Engineer: The target is the DNA/RNA-binding protein Alba from a Thermoplasmatota archaeon.

Target sequence: MMADEVEDDNIIFVGTKAPMNYVIAVLTEFKKNNEVIIKARGRSISKAVETGLLVIKKFMKEAEIIEIKVDLENIIDDKTQKPMDIPAIEIYLATPEK

Starting nanobody, numbered sequentially: QVQLVESGGGSVQAGGSLRLSCAASGVISRIKWMGWFRQAPGKQREFVAAIWVGDDDTYYADSVKGRFTITRDNAKNTMYLQMDSLKPEDTAVYYCNAFPQIAKGDYDPYWGQGTQVTVSS

This is the structural model for those sequences.
């Protein structure tokens, strides 16, 4: 097994990289799935929205944002080691058909 | 480790053509996407074109659609960017890049060193 961490294959977590990194990841997932979920927390939420919009407006116009979920998540801040609530987003993208 | 080496850059008059090559070597079996980005002086690096390694599906920035064609030779592990109808606005350093399958977007892509393209009026 070359990679043991093959989680939910249709989920892209947006972190600190440039938006195009995540756009390419989303496009790659659409090769295997007709739904892709973009997830982000805190300051990465804006980038997650940008990623989804770039996909549907610029790269894969047949795709749509079909659902957006937002919530608070309780996490432990790695730097401070204190609990905190952080906003989180899930953006569901889908194509009409494969 | 993956190494990417670009070639084919140079100077050309507006309306002319150039063909860029990007040869990939190393542990390339995990590469799913290869592409081209470019950076003009004083500007941010921007996407130009990409190709899916499996089925050769392609994606293009709006500014280059109809003028640039990305292709790939699987046997040589080489990607090409045919650039036709070149404009002064296409002047930039062109970078080859590649994304591994397991990146999920949070791993750094591999980058080439860049090749200069200059289009004069």
């Amino acid at each position: 097994m070359m990679a043991d961490e093959v989680e939910d294959d249709n989920i892209i977590f947006v972190g600190t990289k440039a938006p195009m990194n995540y756009v390419i990841a989303v496009l790659t997932e659409f090769k295997k799935n007709n739904e892709v979920i973009i997830k982000a927390r805190g300051r990465s939420i804006s980038k997650a929205v940008e990623t989804g919009l770039l996909v549907i407006k610029k790269f894969m116009k047949e795709a749509e944002i079909i659902e957006i979920k937002v919530d608070l998540e309780n996490i432990i801040d790695d730097k401070t080691q204190k609990p905190m609530d952080i906003p989180a987003i899930e953006i569901y993208l889908a194509t009409p058909e494969k | 480790q993956v190494q990417l080496v670009e070639s084919g850059g140079g100077s050309v008059q507006a309306g002319g053509s150039l063909r860029l090559s990007c040869a990939a070597s190393g542990v390339i079996s995990r590469i799913k996407w290869m592409g081209w980005f470019r950076q003009a002086p004083g500007k941010q690096r921007e996407f130009v074109a990409a190709i899916w390694v499996g089925d050769d599906d392609t994606y293009y920035a709006d500014s280059v659609k109809g003028r640039f064609t990305i292709t790939r030779d699987n046997a040589k592990n080489t990607m090409y960017l045919q650039m036709d109808s070149l404009k002064p606005e296409d002047t930039a350093v062109y970078y080859c890049n590649a994304f591994p399958q397991i990146a999920k977007g949070d791993y750094d892509p591999y980058w080439g060193q860049g090749t200069q393209v200059t289009v004069s009026s």

All structures and binding outcomes here are computed by a model, and none is measured experimentally.

What happens with Y59L in the binder's CDR2 and D106W in CDR3?

Analyst: The pair is predicted to impair binding. In the starting design, Y59 rests against target L27 and D106 hydrogen-bonds to target Y22. The variant has no reliable pose, so the new contacts are unknown.

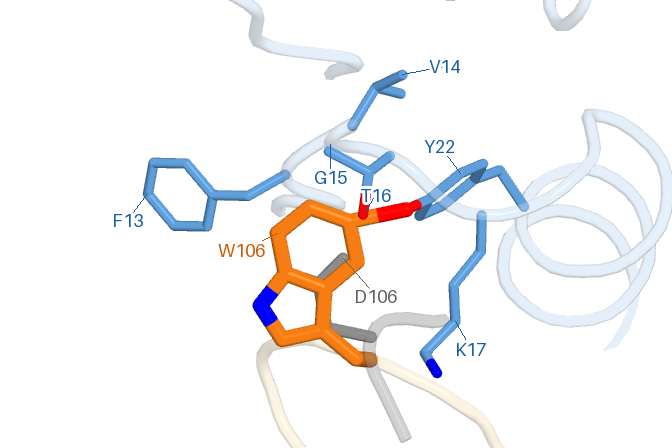
D106W near target F13, K17 and Y22, with the old side chain gray, the new one orange and target residues blue. The close-ups each come from a single predicted structure, whose polar contacts are dashed; the description keeps to bonds found in a majority of the models.

Engineer: What about S29Y, D57G and D108R?

Analyst: Predicted affinity is far lower, and the model cannot place the binder with confidence. S29 in CDR1 has no consistent contact, but D57 and D108 form salt bridges with target K31 and K17. Glycine removes one negative charge and arginine reverses the other, which probably suits those lysines poorly.

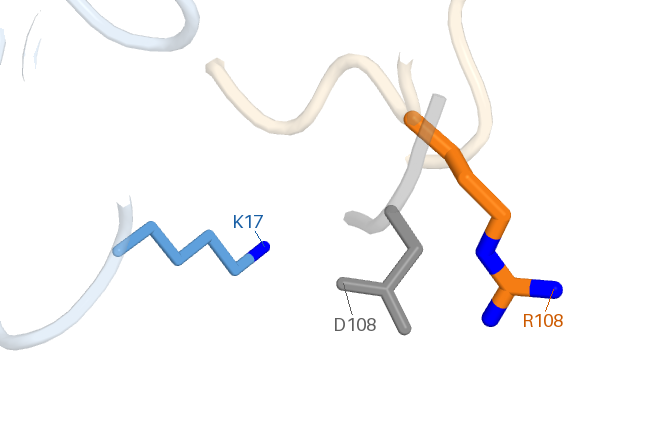
D108R beside target K17.

Engineer: And W52F with P109M?

Analyst: Together they are predicted to improve binding greatly, and this variant becomes the incumbent. W52 lies against target T28 and K31, and the smaller phenylalanine keeps K31. Where P109 only grazes target N21, methionine reaches both N21 and I24 on the target's helix.

The pose also moves. Binder Y107 gains target I12, F99 trades target N21 for A25, and D62 pairs with target K58, while the hydrogen bonds from K104 to target D9 and D106 to target Y22 go. The new seating may explain the gain, but neither substitution can be credited alone.

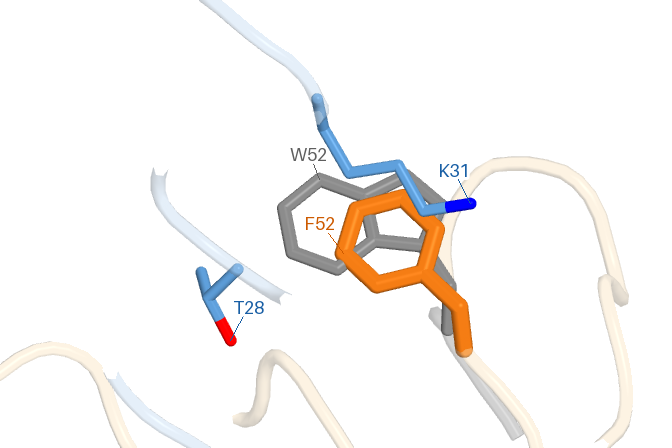
W52F next to target T28 and K31.

Engineer: How does W33V in CDR1 fare?

Analyst: Predicted affinity is higher, so valine is carried forward. In the incumbent, tryptophan packs against target I24, and valine does the same. The contacts don't explain the gain, though a compact side chain may let the neighbors settle more easily.

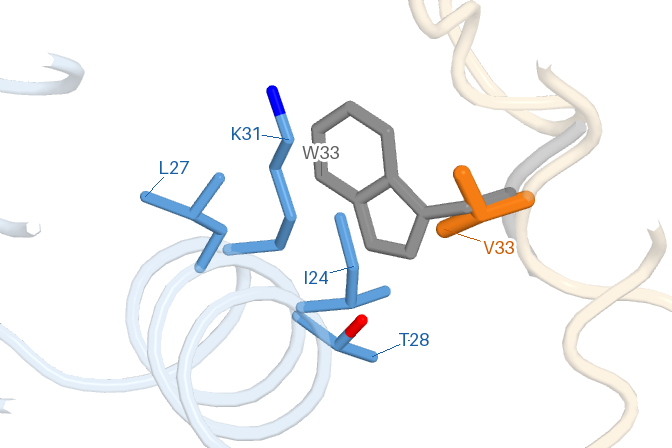
W33V facing target I24, L27, T28 and K31.

Engineer: What do F99L and D108G do in CDR3?

Analyst: They are predicted to impair binding severely, leaving no dependable pose. F99 covers target I24 and A25, and D108 pairs with target K17. Losing either the broad ring or the charge could be responsible.

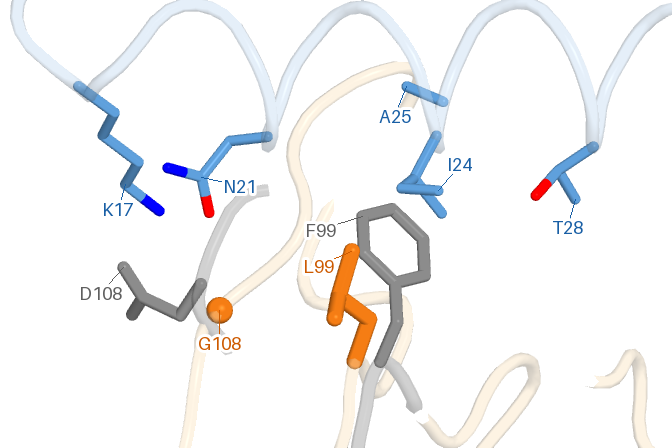
F99L and D108G with target K17, N21, I24, A25 and T28.

Engineer: Suppose the substitutions are F52V and D108V.

Analyst: Predicted affinity falls sharply, and the binder's placement is uncertain. In this incumbent, F52 spans target L27, T28 and K31, a stretch that valine is probably too short to cover. The other valine cannot replace D108's salt bridge to target K17.

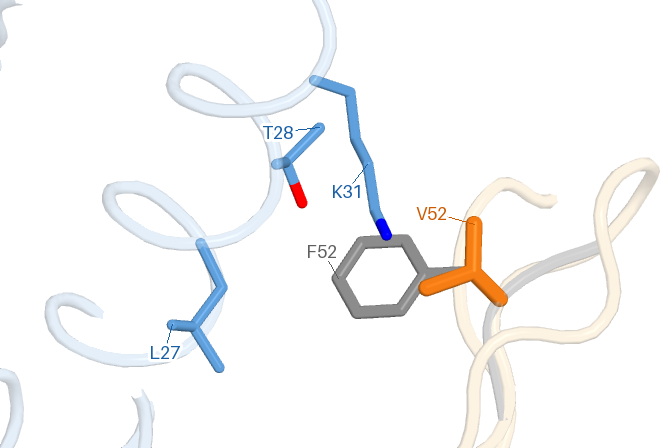
F52V near target L27, T28 and K31, with the variant laid onto the earlier design's pose.

Engineer: What about F99L with Y107N?

Analyst: This variant is predicted to bind much more weakly, and no convincing pose emerges. Y107 nestles among target I12, K17, Y22 and A25 and hydrogen-bonds to target F13's backbone. Asparagine offers little nonpolar surface, and F99's ring over target I24 and A25 goes too, so CDR3 plausibly loses much of its grip.

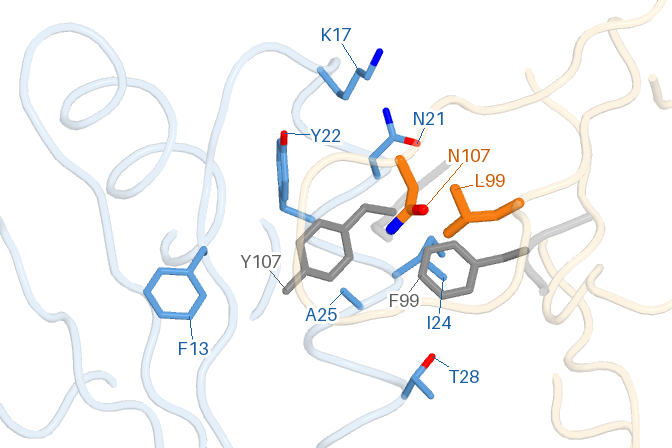
Y107N and F99L amid target F13, K17, N21, Y22, I24, A25 and T28.

Engineer: And D57V with M109A?

Analyst: Predicted affinity is much lower. V57 merely brushes target K31 where aspartate makes a salt bridge, and A109 gives up methionine's contacts with target N21 and I24. The binder shifts, pulling Y107 off target I12 and K17. New hydrogen bonds from G105's backbone to target N21 and from D106 to target Y22 apparently do not compensate.

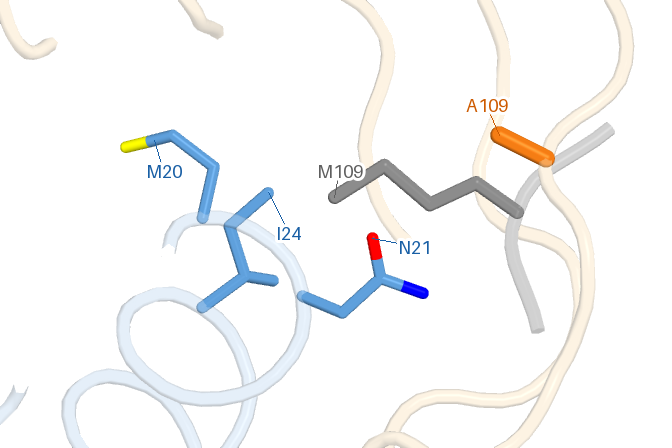
M109A opposite target M20, N21 and I24.

Engineer: How do K32N and V33F in CDR1 compare with the incumbent?

Analyst: They are predicted to impair binding. Binder K32 leans on target T28, which the shorter asparagine hardly reaches. F33 meets target I24 just as valine does, so its bulk adds no new partner. Either change could carry the cost.

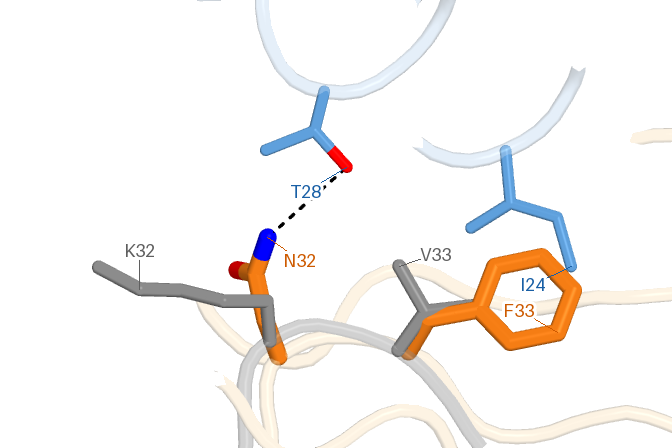
V33F and K32N beside target I24 and T28.

Engineer: What follows from F52V and Y59V?

Analyst: A large drop in predicted affinity, with no trustworthy pose. F52 covers target L27, T28 and K31, while Y59 lies against target L27 and F59. Valines keep the hydrophobic character but probably lack the reach of these CDR2 rings.

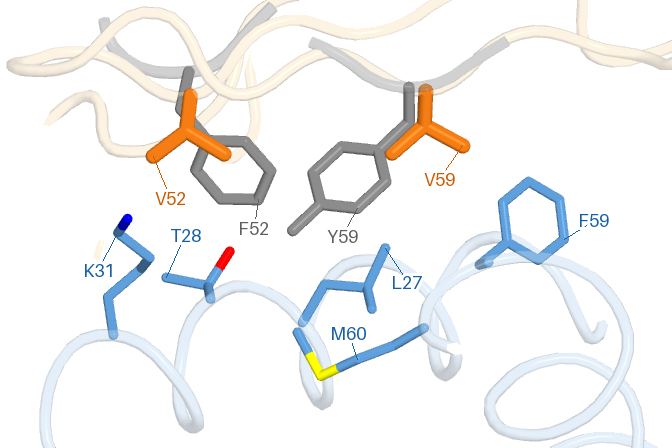
Y59V and F52V with target L27, T28, K31, F59 and M60.

Engineer: What about P100T and K104R?

Analyst: This pair is predicted to improve binding and gives the new incumbent. Neither proline nor threonine at 100 holds a contact. R104 keeps lysine's hydrogen bond to target D9's backbone and its salt bridge to target E29, but loses the salt bridge to D9 and sits near the like-charged target K32.

Elsewhere, binder F99 moves from target A25 to M20 and N21, F47 leaves target M20, and D62 switches from target K58 to K61. The contacts give no clear reason for the gain, though replacing proline might let CDR3 relax.

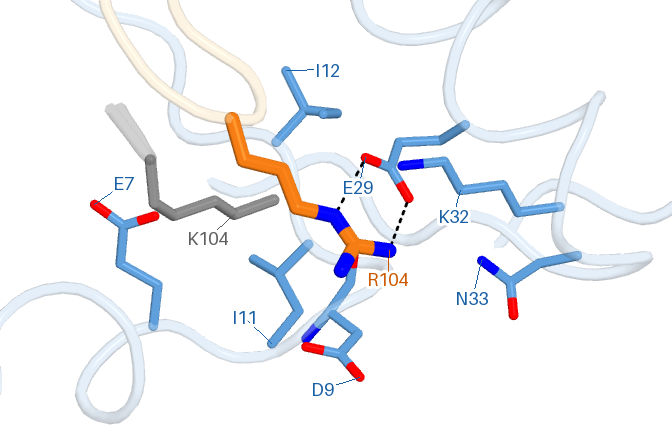
K104R near target D9, E29 and K32.

Engineer: And V33E, D57Q and D108G together?

Analyst: Predicted affinity is far lower, and the pose is unresolved. V33E puts a charge where valine meets the nonpolar target I24, and the other substitutions remove the acids paired with target K31 and K17. Each is a plausible liability.

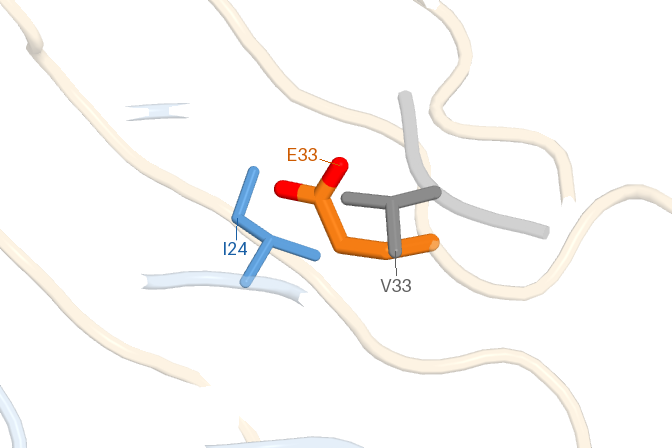
V33E beside target I24.

Engineer: How about D57R, Y59N and Y107W?

Analyst: They are predicted to impair binding heavily. R57 loses the salt bridge to target K31 and only skims target M60. N59 hydrogen-bonds to target F59's backbone but gives up the packing on target L27 and F59. W107 keeps tyrosine's backbone bonds to target K17 and N21 and its packing on I24 and A25, while its hydrogen bond to T28 becomes packing. That makes CDR2 the likelier source of the loss.

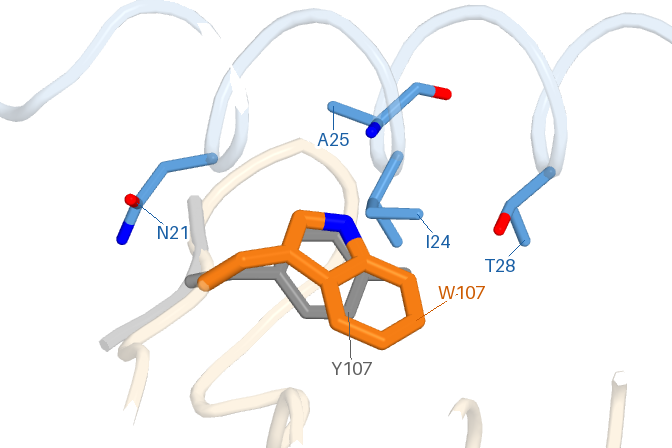
Y107W against target N21, I24, A25 and T28.

Engineer: What do D57G, Y59R and D106L give?

Analyst: Much lower predicted affinity. G57 loses the salt bridge to target K31, and L106 only packs against target K17, where D106 pairs with its charge in the incumbent. R59 leaves target L27 and F59 for M60 and a salt bridge with E62, which seems a poor exchange. Binder Y107 also loses its hydrogen bonds to target K17 and T28.

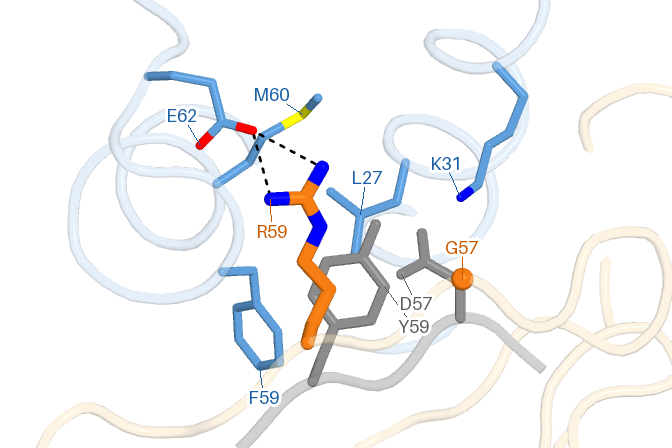
Y59R and D57G near target L27, K31, F59, M60 and E62.

Engineer: What about I102V, Y107F and M109A?

Analyst: Predicted affinity is higher, and all three enter the incumbent. F107 keeps the backbone bonds to target K17 and N21 and the packing on I24 and A25. It now packs on target T28 instead of hydrogen-bonding to it, so the hydroxyl appears dispensable.

Position 102 just grazes target K17 with either residue, as 109 does target N21. With methionine contributing so little by now, the earlier loss from D57V with M109A may reflect D57V or the different pose. No substitution is isolated here.

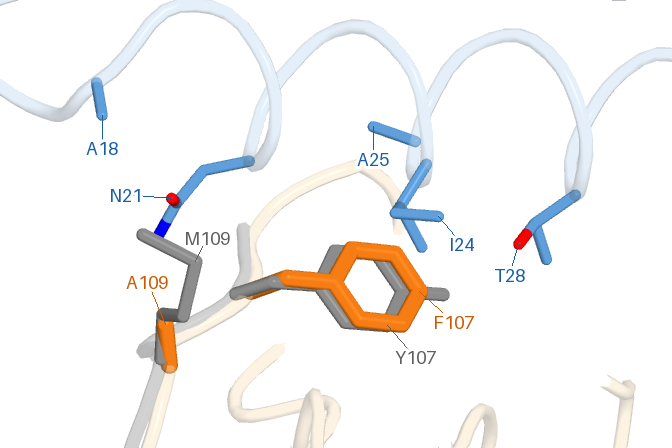
Y107F and M109A with target A18, N21, I24, A25 and T28.

Engineer: And A103I with F107H?

Analyst: That combination is predicted to impair binding substantially. I103 makes only a glancing contact with target V6, where alanine makes none. H107 retains the backbone bonds and target A25 but loses I24 and T28, suggesting that a smaller, more polar ring covers this helix poorly.

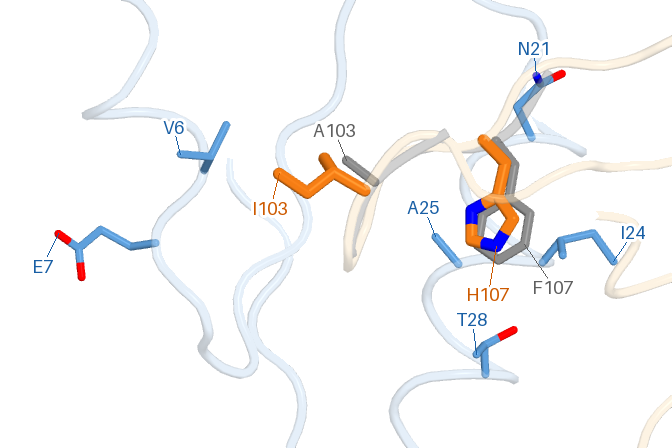
F107H and A103I near target V6, N21, I24, A25 and T28.

Engineer: What does F52Y do alone?

Analyst: Predicted affinity is essentially unchanged, so phenylalanine stays. Tyrosine adds hydrogen bonds to target T28, including its backbone, and still packs on T28 and K31, but loses target L27. The polar gain may simply offset the lost packing and the cost of shedding water.

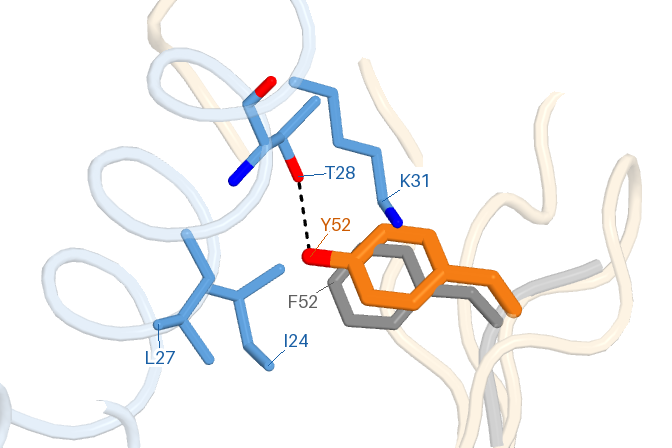
F52Y beside target I24, L27, T28 and K31.

Engineer: And V33I?

Analyst: It is predicted to impair binding, so valine stays. Both side chains contact target I24, which leaves the difference unexplained. Since valine also does better than tryptophan, space here may be tight.

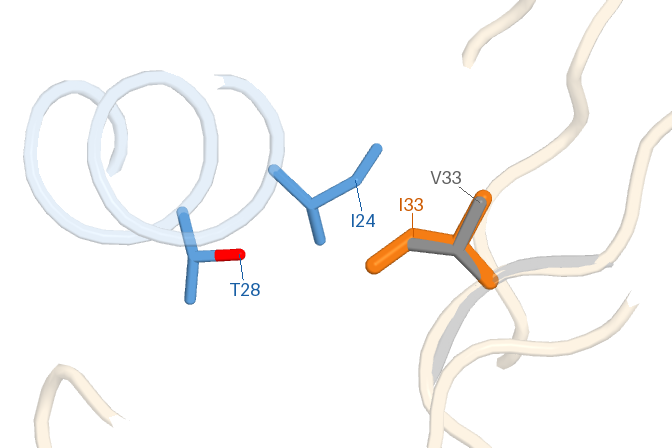
V33I next to target I24 and T28.

Engineer: Which design is best overall?

Analyst: The one carrying W33V, W52F, P100T, I102V, K104R, Y107F and P109A. Its predicted affinity is far higher than the starting design's, and its modelled interface is confident.

Final sequence: QVQLVESGGGSVQAGGSLRLSCAASGVISRIKVMGWFRQAPGKQREFVAAIFVGDDDTYYADSVKGRFTITRDNAKNTMYLQMDSLKPEDTAVYYCNAFTQVARGDFDAYWGQGTQVTVSS

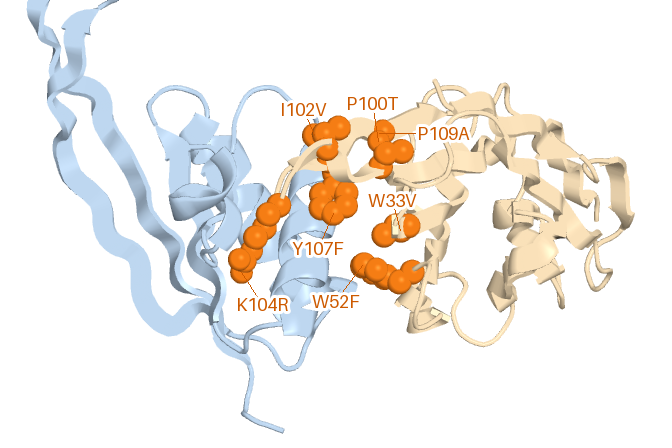
The whole final complex, with the target pale blue, the binder pale orange and side chains that differ from the start as orange spheres.

Engineer: What does this target want from a binder?

Analyst: The predictions favor aromatic cover along the target's helix from M20 to K31. Binder F99 lies over M20, N21 and I24, and F107 over I24, A25 and T28, with its backbone bonded to target K17 and N21. Phenylalanine or tyrosine suits binder position 52, and Y59 covers target L27 and F59. Framework F37 and F47 add packing on target M20 and F59, though neither is varied. Among these rings, position 33 does best with a small valine against target I24.

Around that core, the predictions favor acids facing the target's lysines: binder D55 and D57 at K31, D106 and D108 at K17, and D62 at K61. Binder R104 supplies the positive partner for target E29.

They disfavor enlarging position 33, replacing the rings at 52, 59, 99 or 107 with smaller or non-aromatic side chains, and removing the acids at 57, 106 or 108. Apart from position 33, those warnings rest on combined substitutions, so each position's share is uncertain.